The starting design was a 92-residue minibinder that lay with its second and third helices against the flavin prenyltransferase UbiX from Eubacteriales.

Target sequence: MRIILGITGASGAVYGITLLEQLKLSGIETHLILSPWAAKTIALETRWTPEQVMALASYSYTANDLAAPVASGSFMHQGMVIAPCSMKTLASIAWGYSDNLITRAADVTIKERRPLILMIRETPLSAIHLENMLKLARLGVIIMPPVPSFYQHPETIEDLVLQTTGRVLDLLGIENSLVKRWGGTR

Starting binder: SKGLTPEQHAAEIQRLEDQLDVYTEEARAAEGSEEGQLEVYAKLDKIYVEIAAAADTAEELEGLGRMFDDAFYLVIKLLMQAIRAKAAAEGQ

The predicted pose of the binder on its target:
Amino acid sequence: MRIILGITGASGAVYGITLLEQLKLSGIETHLILSPWAAKTIALETRWTPEQVMALASYSYTANDLAAPVASGSFMHQGMVIAPCSMKTLASIAWGYSDNLITRAADVTIKERRPLILMIRETPLSAIHLENMLKLARLGVIIMPPVPSFYQHPETIEDLVLQTTGRVLDLLGIENSLVKRWGGTR
Amino acid sequence: SKGLTPEQHAAEIQRLEDQLDVYTEEARAAEGSEEGQLEVYAKLDKIYVEIAAAADTAEELEGLGRMFDDAFYLVIKLLMQAIRAKAAAEGQ
Repeated sequence: MRIILGITGASGAVYGITLLEQLKLSGIETHLILSPWAAKTIALETRWTPEQVMALASYSYTANDLAAPVASGSFMHQGMVIAPCSMKTLASIAWGYSDNLITRAADVTIKERRPLILMIRETPLSAIHLENMLKLARLGVIIMPPVPSFYQHPETIEDLVLQTTGRVLDLLGIENSLVKRWGGTR
Repeated sequence: SKGLTPEQHAAEIQRLEDQLDVYTEEARAAEGSEEGQLEVYAKLDKIYVEIAAAADTAEELEGLGRMFDDAFYLVIKLLMQAIRAKAAAEGQ
């Protein structure tokens, strides 16, 4: 199974890193794209270096590597996640401005009708942000802000991040034990 | 800010802030012009990379990020308005 992961400059690089770690533990072939802003955010927000994060992936690219295989419709994959997704990246995808590797891979993912998940990390949301999200949702893009669930009795920030990660894995059809499944039929 | 003194670094941060203000003014001046907004969009896309290179602290990145987001929001708003106005005129 092959997954593309984009990490953009919105605060919350930990969501992208934790997802990457969980995908690696599940034996998934990962293709990581870091934006320049994301590389800075990783260095400033976390104990990780951008180089350490890139080393977690099976393959990694910078956002200016427009010749990379992930930019091609012939590159087969089972889903793309952008976590976190900046408002710049959201708007660029919504209006077809595919001028970097992340937005180009996302555009191809939509065109090829493969799953695209955007972890939106912005509050409050403007009408423009909501319009862009609706436009993409109508194209089948999954808009998934990291909204905490208190029903699982989280005790730490890490618990909340793992909870959100587990929901992303569920949307990709990847088996995991990160989401408590009590309270409904599955 | 590789190799900069504290004073040179502060001047670089200030220059980026001033440049974002210039781009905000350019977007306002280009109201009604899809081409004008796309030109400012390209400048914002370029300064985005410059901000990432220049910021040394989370506080600097957050501060420049808020200013960038405000300028970018204005461009997208005015771009969408220009596109819709053109479509309405051509539908007549």

All structures and binding outcomes here were computed, and none was measured. On the binder's second helix, Tyr41 met the target's Ser92 and Tyr97, Asp45 paired with target Lys88, and Tyr48 and Ile51 rested against target Trp37. The third helix ran from Leu61, set among the target's Trp37, Lys40, Thr41 and Leu44, through Phe68 and Phe72 beside target Lys88, to Met80 and Ile83 at target Trp95. Each new design was made by mutating the best binder so far, called the template.

The first mutation was Tyr48→Glu, on the second helix, where the tyrosine had lain against the target's Trp37 and Lys88. The predicted outcome for binding was an improvement, and this design became the template. Glutamate kept both neighbors and added a salt bridge to Lys88, suggesting that an acid suited the spot beside this positive charge better than a neutral ring.

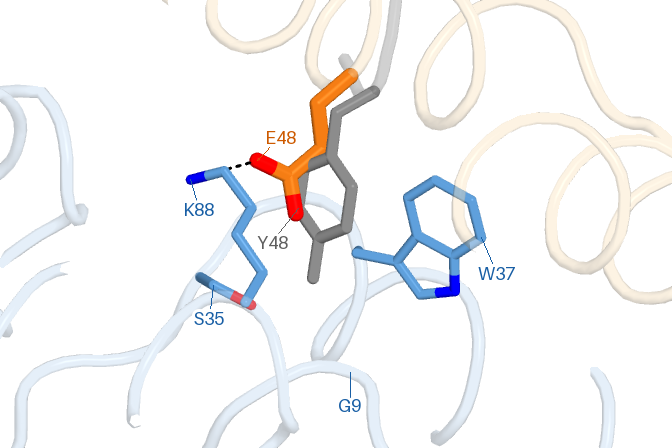
Tyr48→Glu beside target Trp37 and Lys88, with the old side chain in gray, the new one in orange and target residues in blue. The close-ups each come from a single predicted structure, whose polar contacts are dashed; a bond that most other predictions lack is treated as absent in the text.

The next design carried Tyr41→Lys, replacing a ring that touched target Tyr97 and hydrogen-bonded to target Ser92. It was predicted to stick about as well as the template, which was retained. Lysine stayed against Tyr97 and formed a salt bridge with target Asp99. The binder also shifted, pairing its Arg66 with target Glu122 but separating its Asp45 from target Lys88, so gains and losses may have canceled.

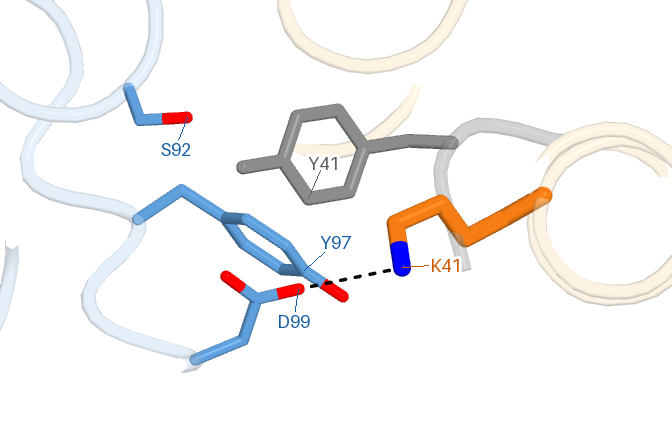
Tyr41→Lys with target Ser92, Tyr97 and Asp99.

Tyr41→Lys was then assessed together with Ala52→Leu and Phe72→Trp. Ala52, on the second helix, had touched target Pro36 and made a backbone hydrogen bond to target Lys40; Phe72, on the third, had met target Lys88 and Ala91. In predicted binding this design far outperformed the template, and all three mutations were carried forward.

The pose shifted, and Lys41 again paired with target Asp99. Leu52 extended its reach to the target's Trp37 and Lys40, while Trp72 spanned the target's Lys88, Tyr97 and Asp99 and hydrogen-bonded to Ser92. Since Lys41 alone had changed little, the larger side chains probably helped by filling the interface, though neither was tested separately.

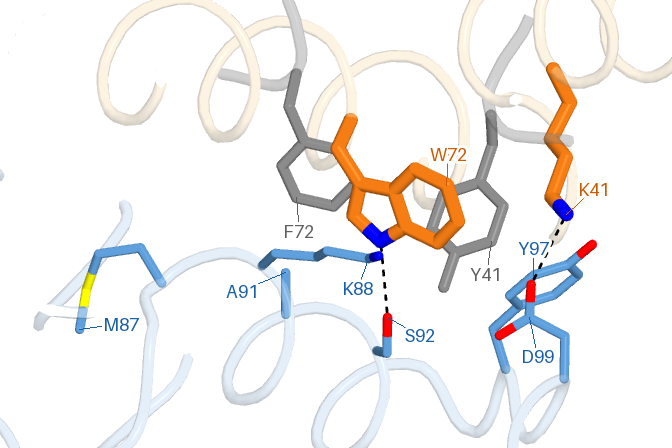
Phe72→Trp and Tyr41→Lys among target Lys88, Ser92, Tyr97 and Asp99.

Lys41→Val replaced the lysine that lay along target Tyr97 and paired with target Asp99. Predicted binding afterward was essentially unchanged, and the template kept its lysine. Valine only grazed Tyr97 and could form no salt bridge. With tyrosine, lysine and valine performing alike in their respective comparisons, this position appeared to contribute little.

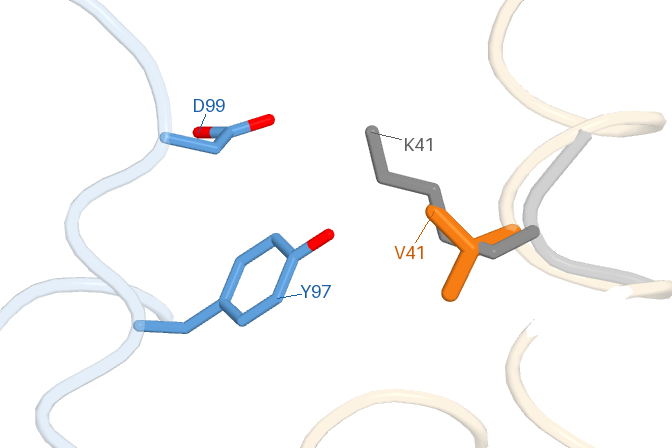
Lys41→Val next to target Tyr97 and Asp99.

Thr57→Arg changed the loop between the binder's second and third helices, where threonine had only brushed target Leu44. The outcome was a large decline in predicted binding, and the mutation was dropped. The variant could not be placed reliably on the target, so no contacts explained the result. A long, charged side chain may have disturbed the loop or its approach to the target.

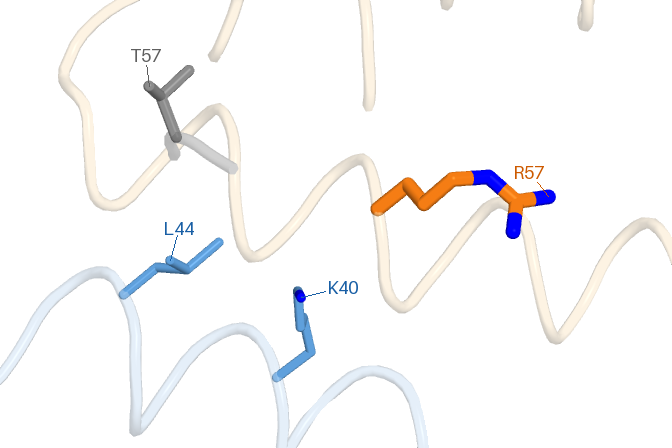
Thr57→Arg laid onto the template's pose, near target Lys40 and Leu44.

In Phe68→Gln, on the third helix, the binder exchanged a ring that rested against target Trp37 and Lys88 for a polar amide. This design was expected to stick less well than the template. Glutamine still reached Trp37 but not Lys88, and binder Glu48 lost a hydrogen bond to Trp37. Phenylalanine was probably the better cover for the tryptophan ring and the hydrocarbon stem of the lysine.

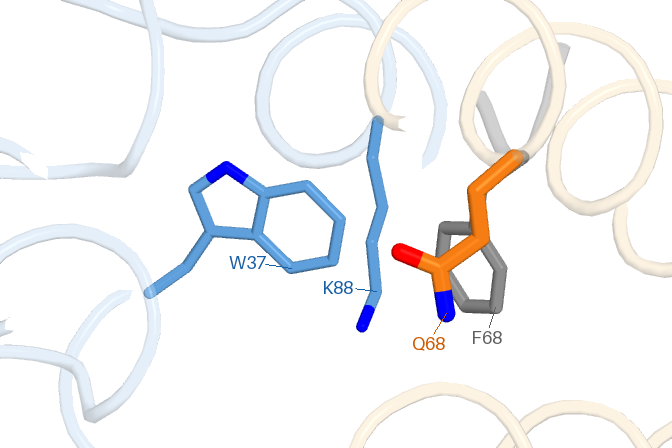
Phe68→Gln with target Trp37 and Lys88.

Leu61→Phe was assessed near the start of the third helix, where leucine nestled among the target's Trp37, Lys40, Thr41 and Leu44. The design underperformed the template in modeled binding. Phenylalanine lost touch with Thr41, and binder Leu52 no longer leaned on target Lys40. Although both side chains were hydrophobic, the flat, rigid ring seemed to fit this surface less closely than branched leucine.

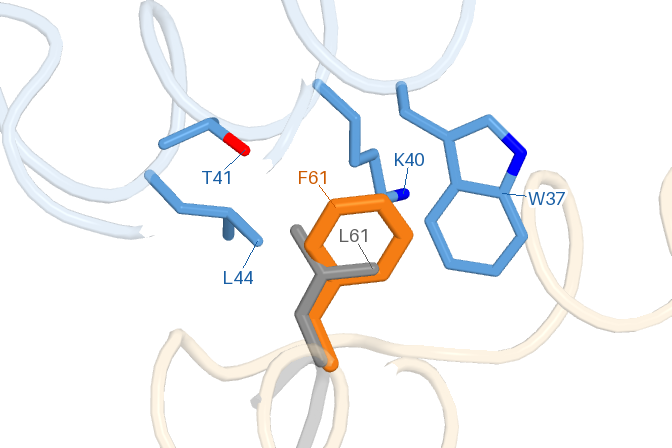
Leu61→Phe among target Trp37, Lys40, Thr41 and Leu44.

Trp72→Gln replaced the indole that spanned the target's Lys88, Tyr97 and Asp99 and hydrogen-bonded to Ser92. Binding after this mutation was predicted to be greatly reduced, and tryptophan stayed. Glutamine held on to Lys88 alone, and binder Glu48 lost both its salt bridge to that lysine and its hydrogen bond to target Trp37. The broad ring likely supplied buried surface and steadied neighboring interactions in a way that a flexible amide could not.

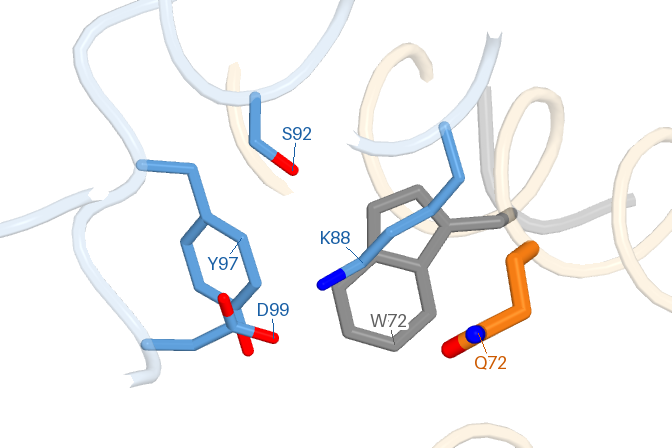
Trp72→Gln with target Lys88, Ser92, Tyr97 and Asp99.

The next design combined Glu48→Asp, Ala53→Tyr and Gly65→Ile. Glu48 had engaged target Trp37 and Lys88, while Ala53 on the second helix and Gly65 on the third had skimmed target Lys40 and Trp37, respectively. The result was a steep decline in predicted binding, and none was kept. Asp48 preserved the glutamate's interactions, Tyr53 remained marginal, and Ile65 pressed against Trp37, so the contacts offered no clear explanation. Crowding at position 65 or strain from the shorter acid was possible.

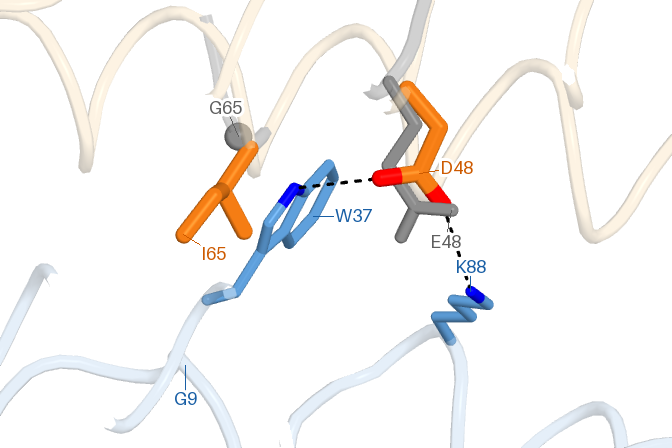
Glu48→Asp and Gly65→Ile near target Gly9, Trp37 and Lys88.

Leu52→Asp, Asp69→Gln and Tyr73→Phe also came as a set. Leu52 had covered target Pro36, Trp37 and Lys40. On the third helix, Asp69 had met target Met87 and hydrogen-bonded to the backbone of target Lys88, and Tyr73 had touched target Ala91, Trp95 and Ile128. This binder was predicted to stick far worse than the template, and no dependable pose emerged. Placing a charge against proline and tryptophan was a plausible cost, but it could not be separated from the other mutations.

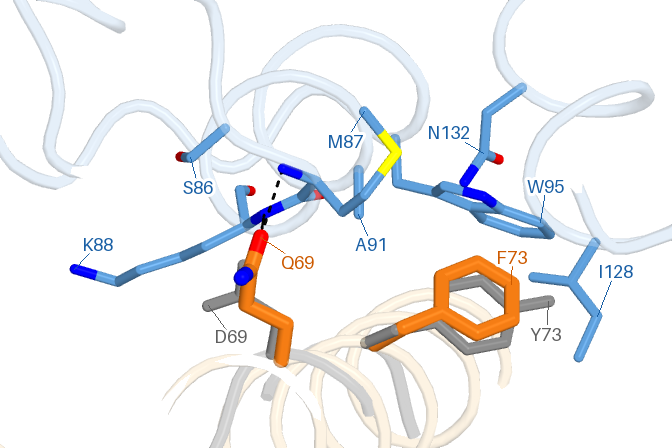
Tyr73→Phe and Asp69→Gln with target Met87, Lys88, Ala91, Trp95 and Ile128.

Ala58→Met was assessed at the beginning of the third helix, where alanine scarcely reached target Leu44 and Glu45. The design outperformed the template in predicted binding and took its place. Methionine settled against both residues and extended to the target's Ser11 and Thr41. Its long, flexible side chain probably filled space that the methyl group had left open, enlarging the patch around binder Leu61.

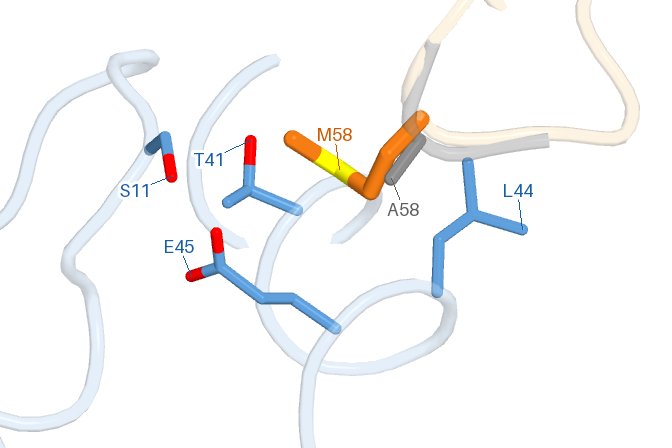
Ala58→Met among target Ser11, Thr41, Leu44 and Glu45.

Farther along that helix, Ile76→Trp enlarged a residue that rested on target Tyr97. Computed binding after the mutation was sharply reduced, so isoleucine remained. Tryptophan touched target Trp95 as well as Tyr97, but binder Met58 lost target Ser11, binder Glu62 lost its salt bridge to target Arg121, and binder Glu48 lost its hydrogen bond to target Trp37. Accommodating the ring may have unseated distant parts of the interface.

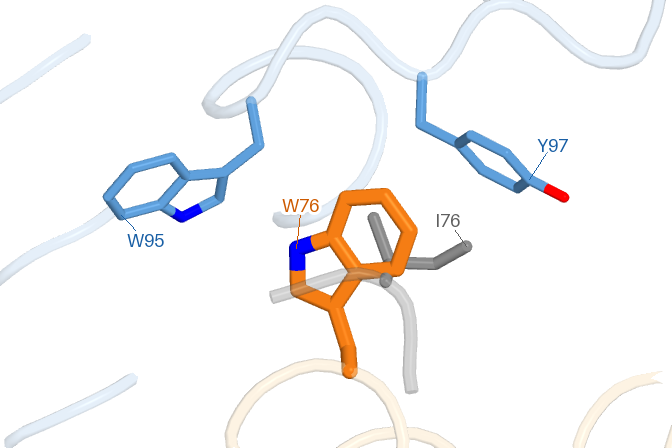
Ile76→Trp beside target Trp95 and Tyr97.

Another design brought together Glu48→Asp, Arg66→Asp and Met80→Ile. Glu48 had bonded to target Trp37 and Lys88. On the third helix, Arg66 had paired with target Glu122 while sitting near the like charge of target Arg121, and Met80 had lain against target Trp95. The predicted outcome was a large decline in binding, and the template stood. With no trustworthy placement of the variant, the cause remained open, although an acid at position 66 could have repelled Glu122.

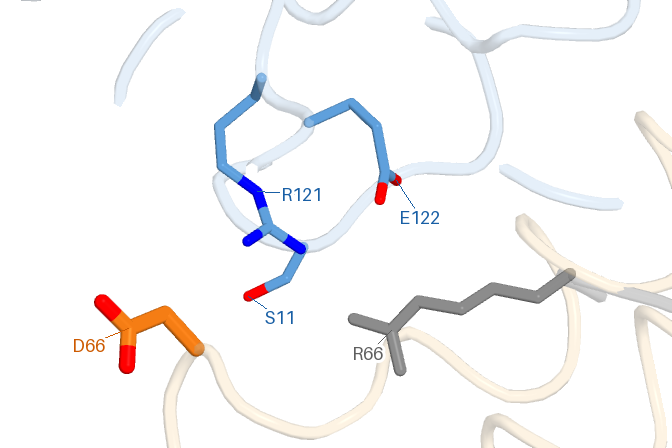
Arg66→Asp laid onto the template's pose, near target Ser11, Arg121 and Glu122.

Ala53→Asp, Tyr73→Ala and Ile83→Arg followed. Ala53 had grazed target Lys40, Tyr73 had contacted target Ala91, Trp95 and Ile128, and Ile83, late in the third helix, no longer had a steady partner. The binder bearing these mutations was predicted to stick better than the template, and it became the new one.

The new residues touched the target only lightly: Asp53 at Lys40, Ala73 at Ala91, Ile128 and Asn132, and Arg83 at Tyr97. Elsewhere, binder Glu62 and Asp69 gained hydrogen bonds to the backbones of target Ser11 and Met87, and binder Asp70 gained one to target His129. Removing the tyrosine may have let the helix settle closer, and Asp53 may have complemented the charge of Lys40, but no mutation could be credited alone.

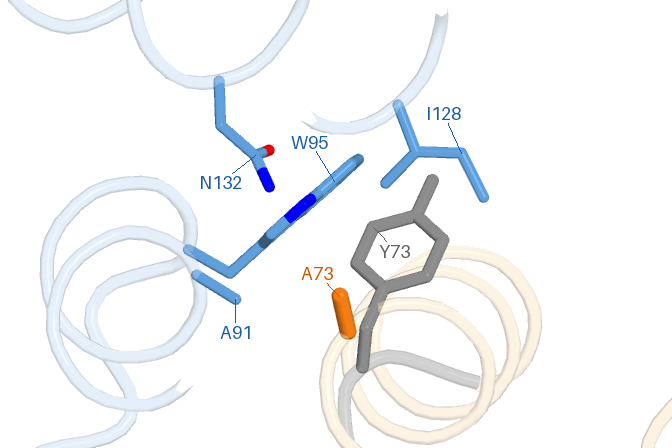
Tyr73→Ala with target Ala91, Trp95, Ile128 and Asn132.

Glu48→Asp, Ala55→Gly and Leu61→Val were assessed together. Glu48 had held target Trp37 and Lys88, loop residue Ala55 had made a backbone hydrogen bond to target Lys40, and Leu61 had occupied the target's patch from Trp37 to Leu44. The design underperformed the template in predicted binding and was set aside. Gly55 kept the backbone bond and Asp48 its polar interactions, but Asp48 no longer lay against Trp37, and Val61 missed target Thr41. Shorter side chains and a more flexible loop may together have loosened the fit.

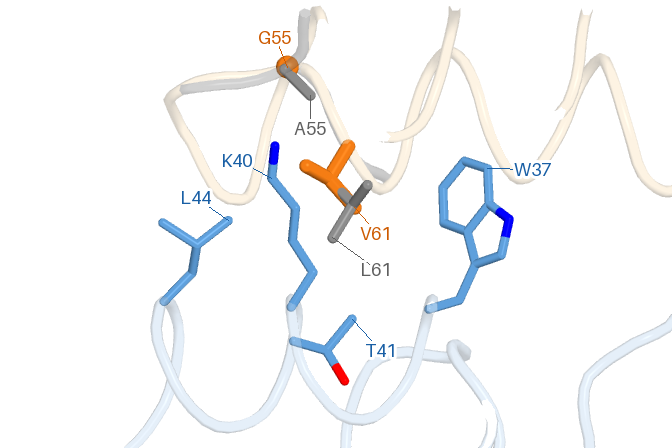
Leu61→Val and Ala55→Gly near target Trp37, Lys40, Thr41 and Leu44.

Arg84→Met altered the far end of the third helix, where arginine lay against target Trp95 and close to the positive charge of target Lys135. Predicted binding afterward was about the same, and the template was kept. Methionine removed the charge conflict but made only glancing contact with Trp95, so the effects may have offset each other.

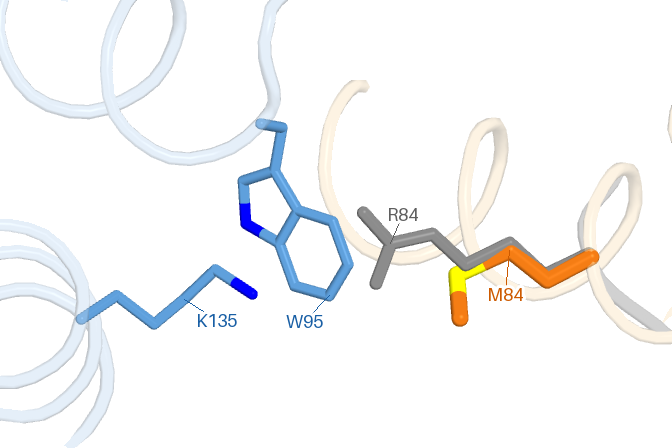
Arg84→Met beside target Trp95 and Lys135.

The best design overall carried Tyr41→Lys, Tyr48→Glu, Ala52→Leu, Ala53→Asp, Ala58→Met, Phe72→Trp, Tyr73→Ala and Ile83→Arg. It was predicted to bind far better than the starting design, with a confidently modeled interface.

Final binder: SKGLTPEQHAAEIQRLEDQLDVYTEEARAAEGSEEGQLEVKAKLDKIEVEILDAADTMEELEGLGRMFDDAWALVIKLLMQARRAKAAAEGQ

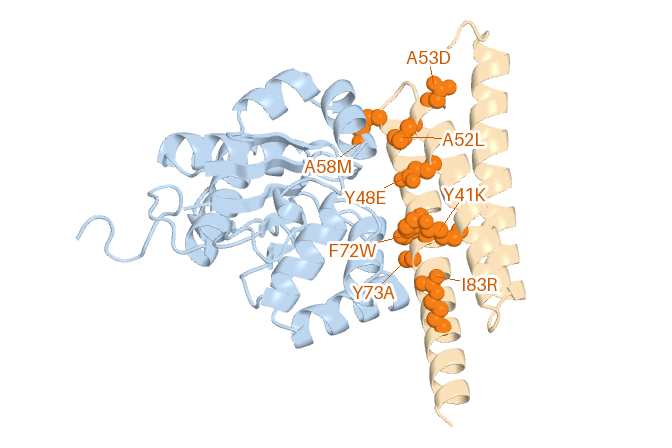
The whole final complex, with the target in pale blue, the binder in pale orange and side chains that differ from the start as orange spheres.

For this target, the predictions favored closely fitted hydrophobic side chains along its helix from Pro36 to Glu45: methionine at binder position 58, leucine at 61 and, on evidence from combined mutations only, leucine at 52. Around target Trp37 and Lys88, they favored glutamate at binder position 48 and phenylalanine at 68, with tryptophan at 72 reaching across to target Ser92 and Tyr97. Binder positions 41 and 84 tolerated the substitutions tried, and position 73 did not need a ring in the final combination.

The predictions weighed against bulky aromatics at binder positions 61 and 76, glutamine in place of the rings at 68 and 72, and arginine at loop position 57. Every design with aspartate at 48 also fared worse, although it never appeared alone. Added bulk was favored where it extended the interface while keeping its main contacts, particularly those around target Trp37 and Lys88.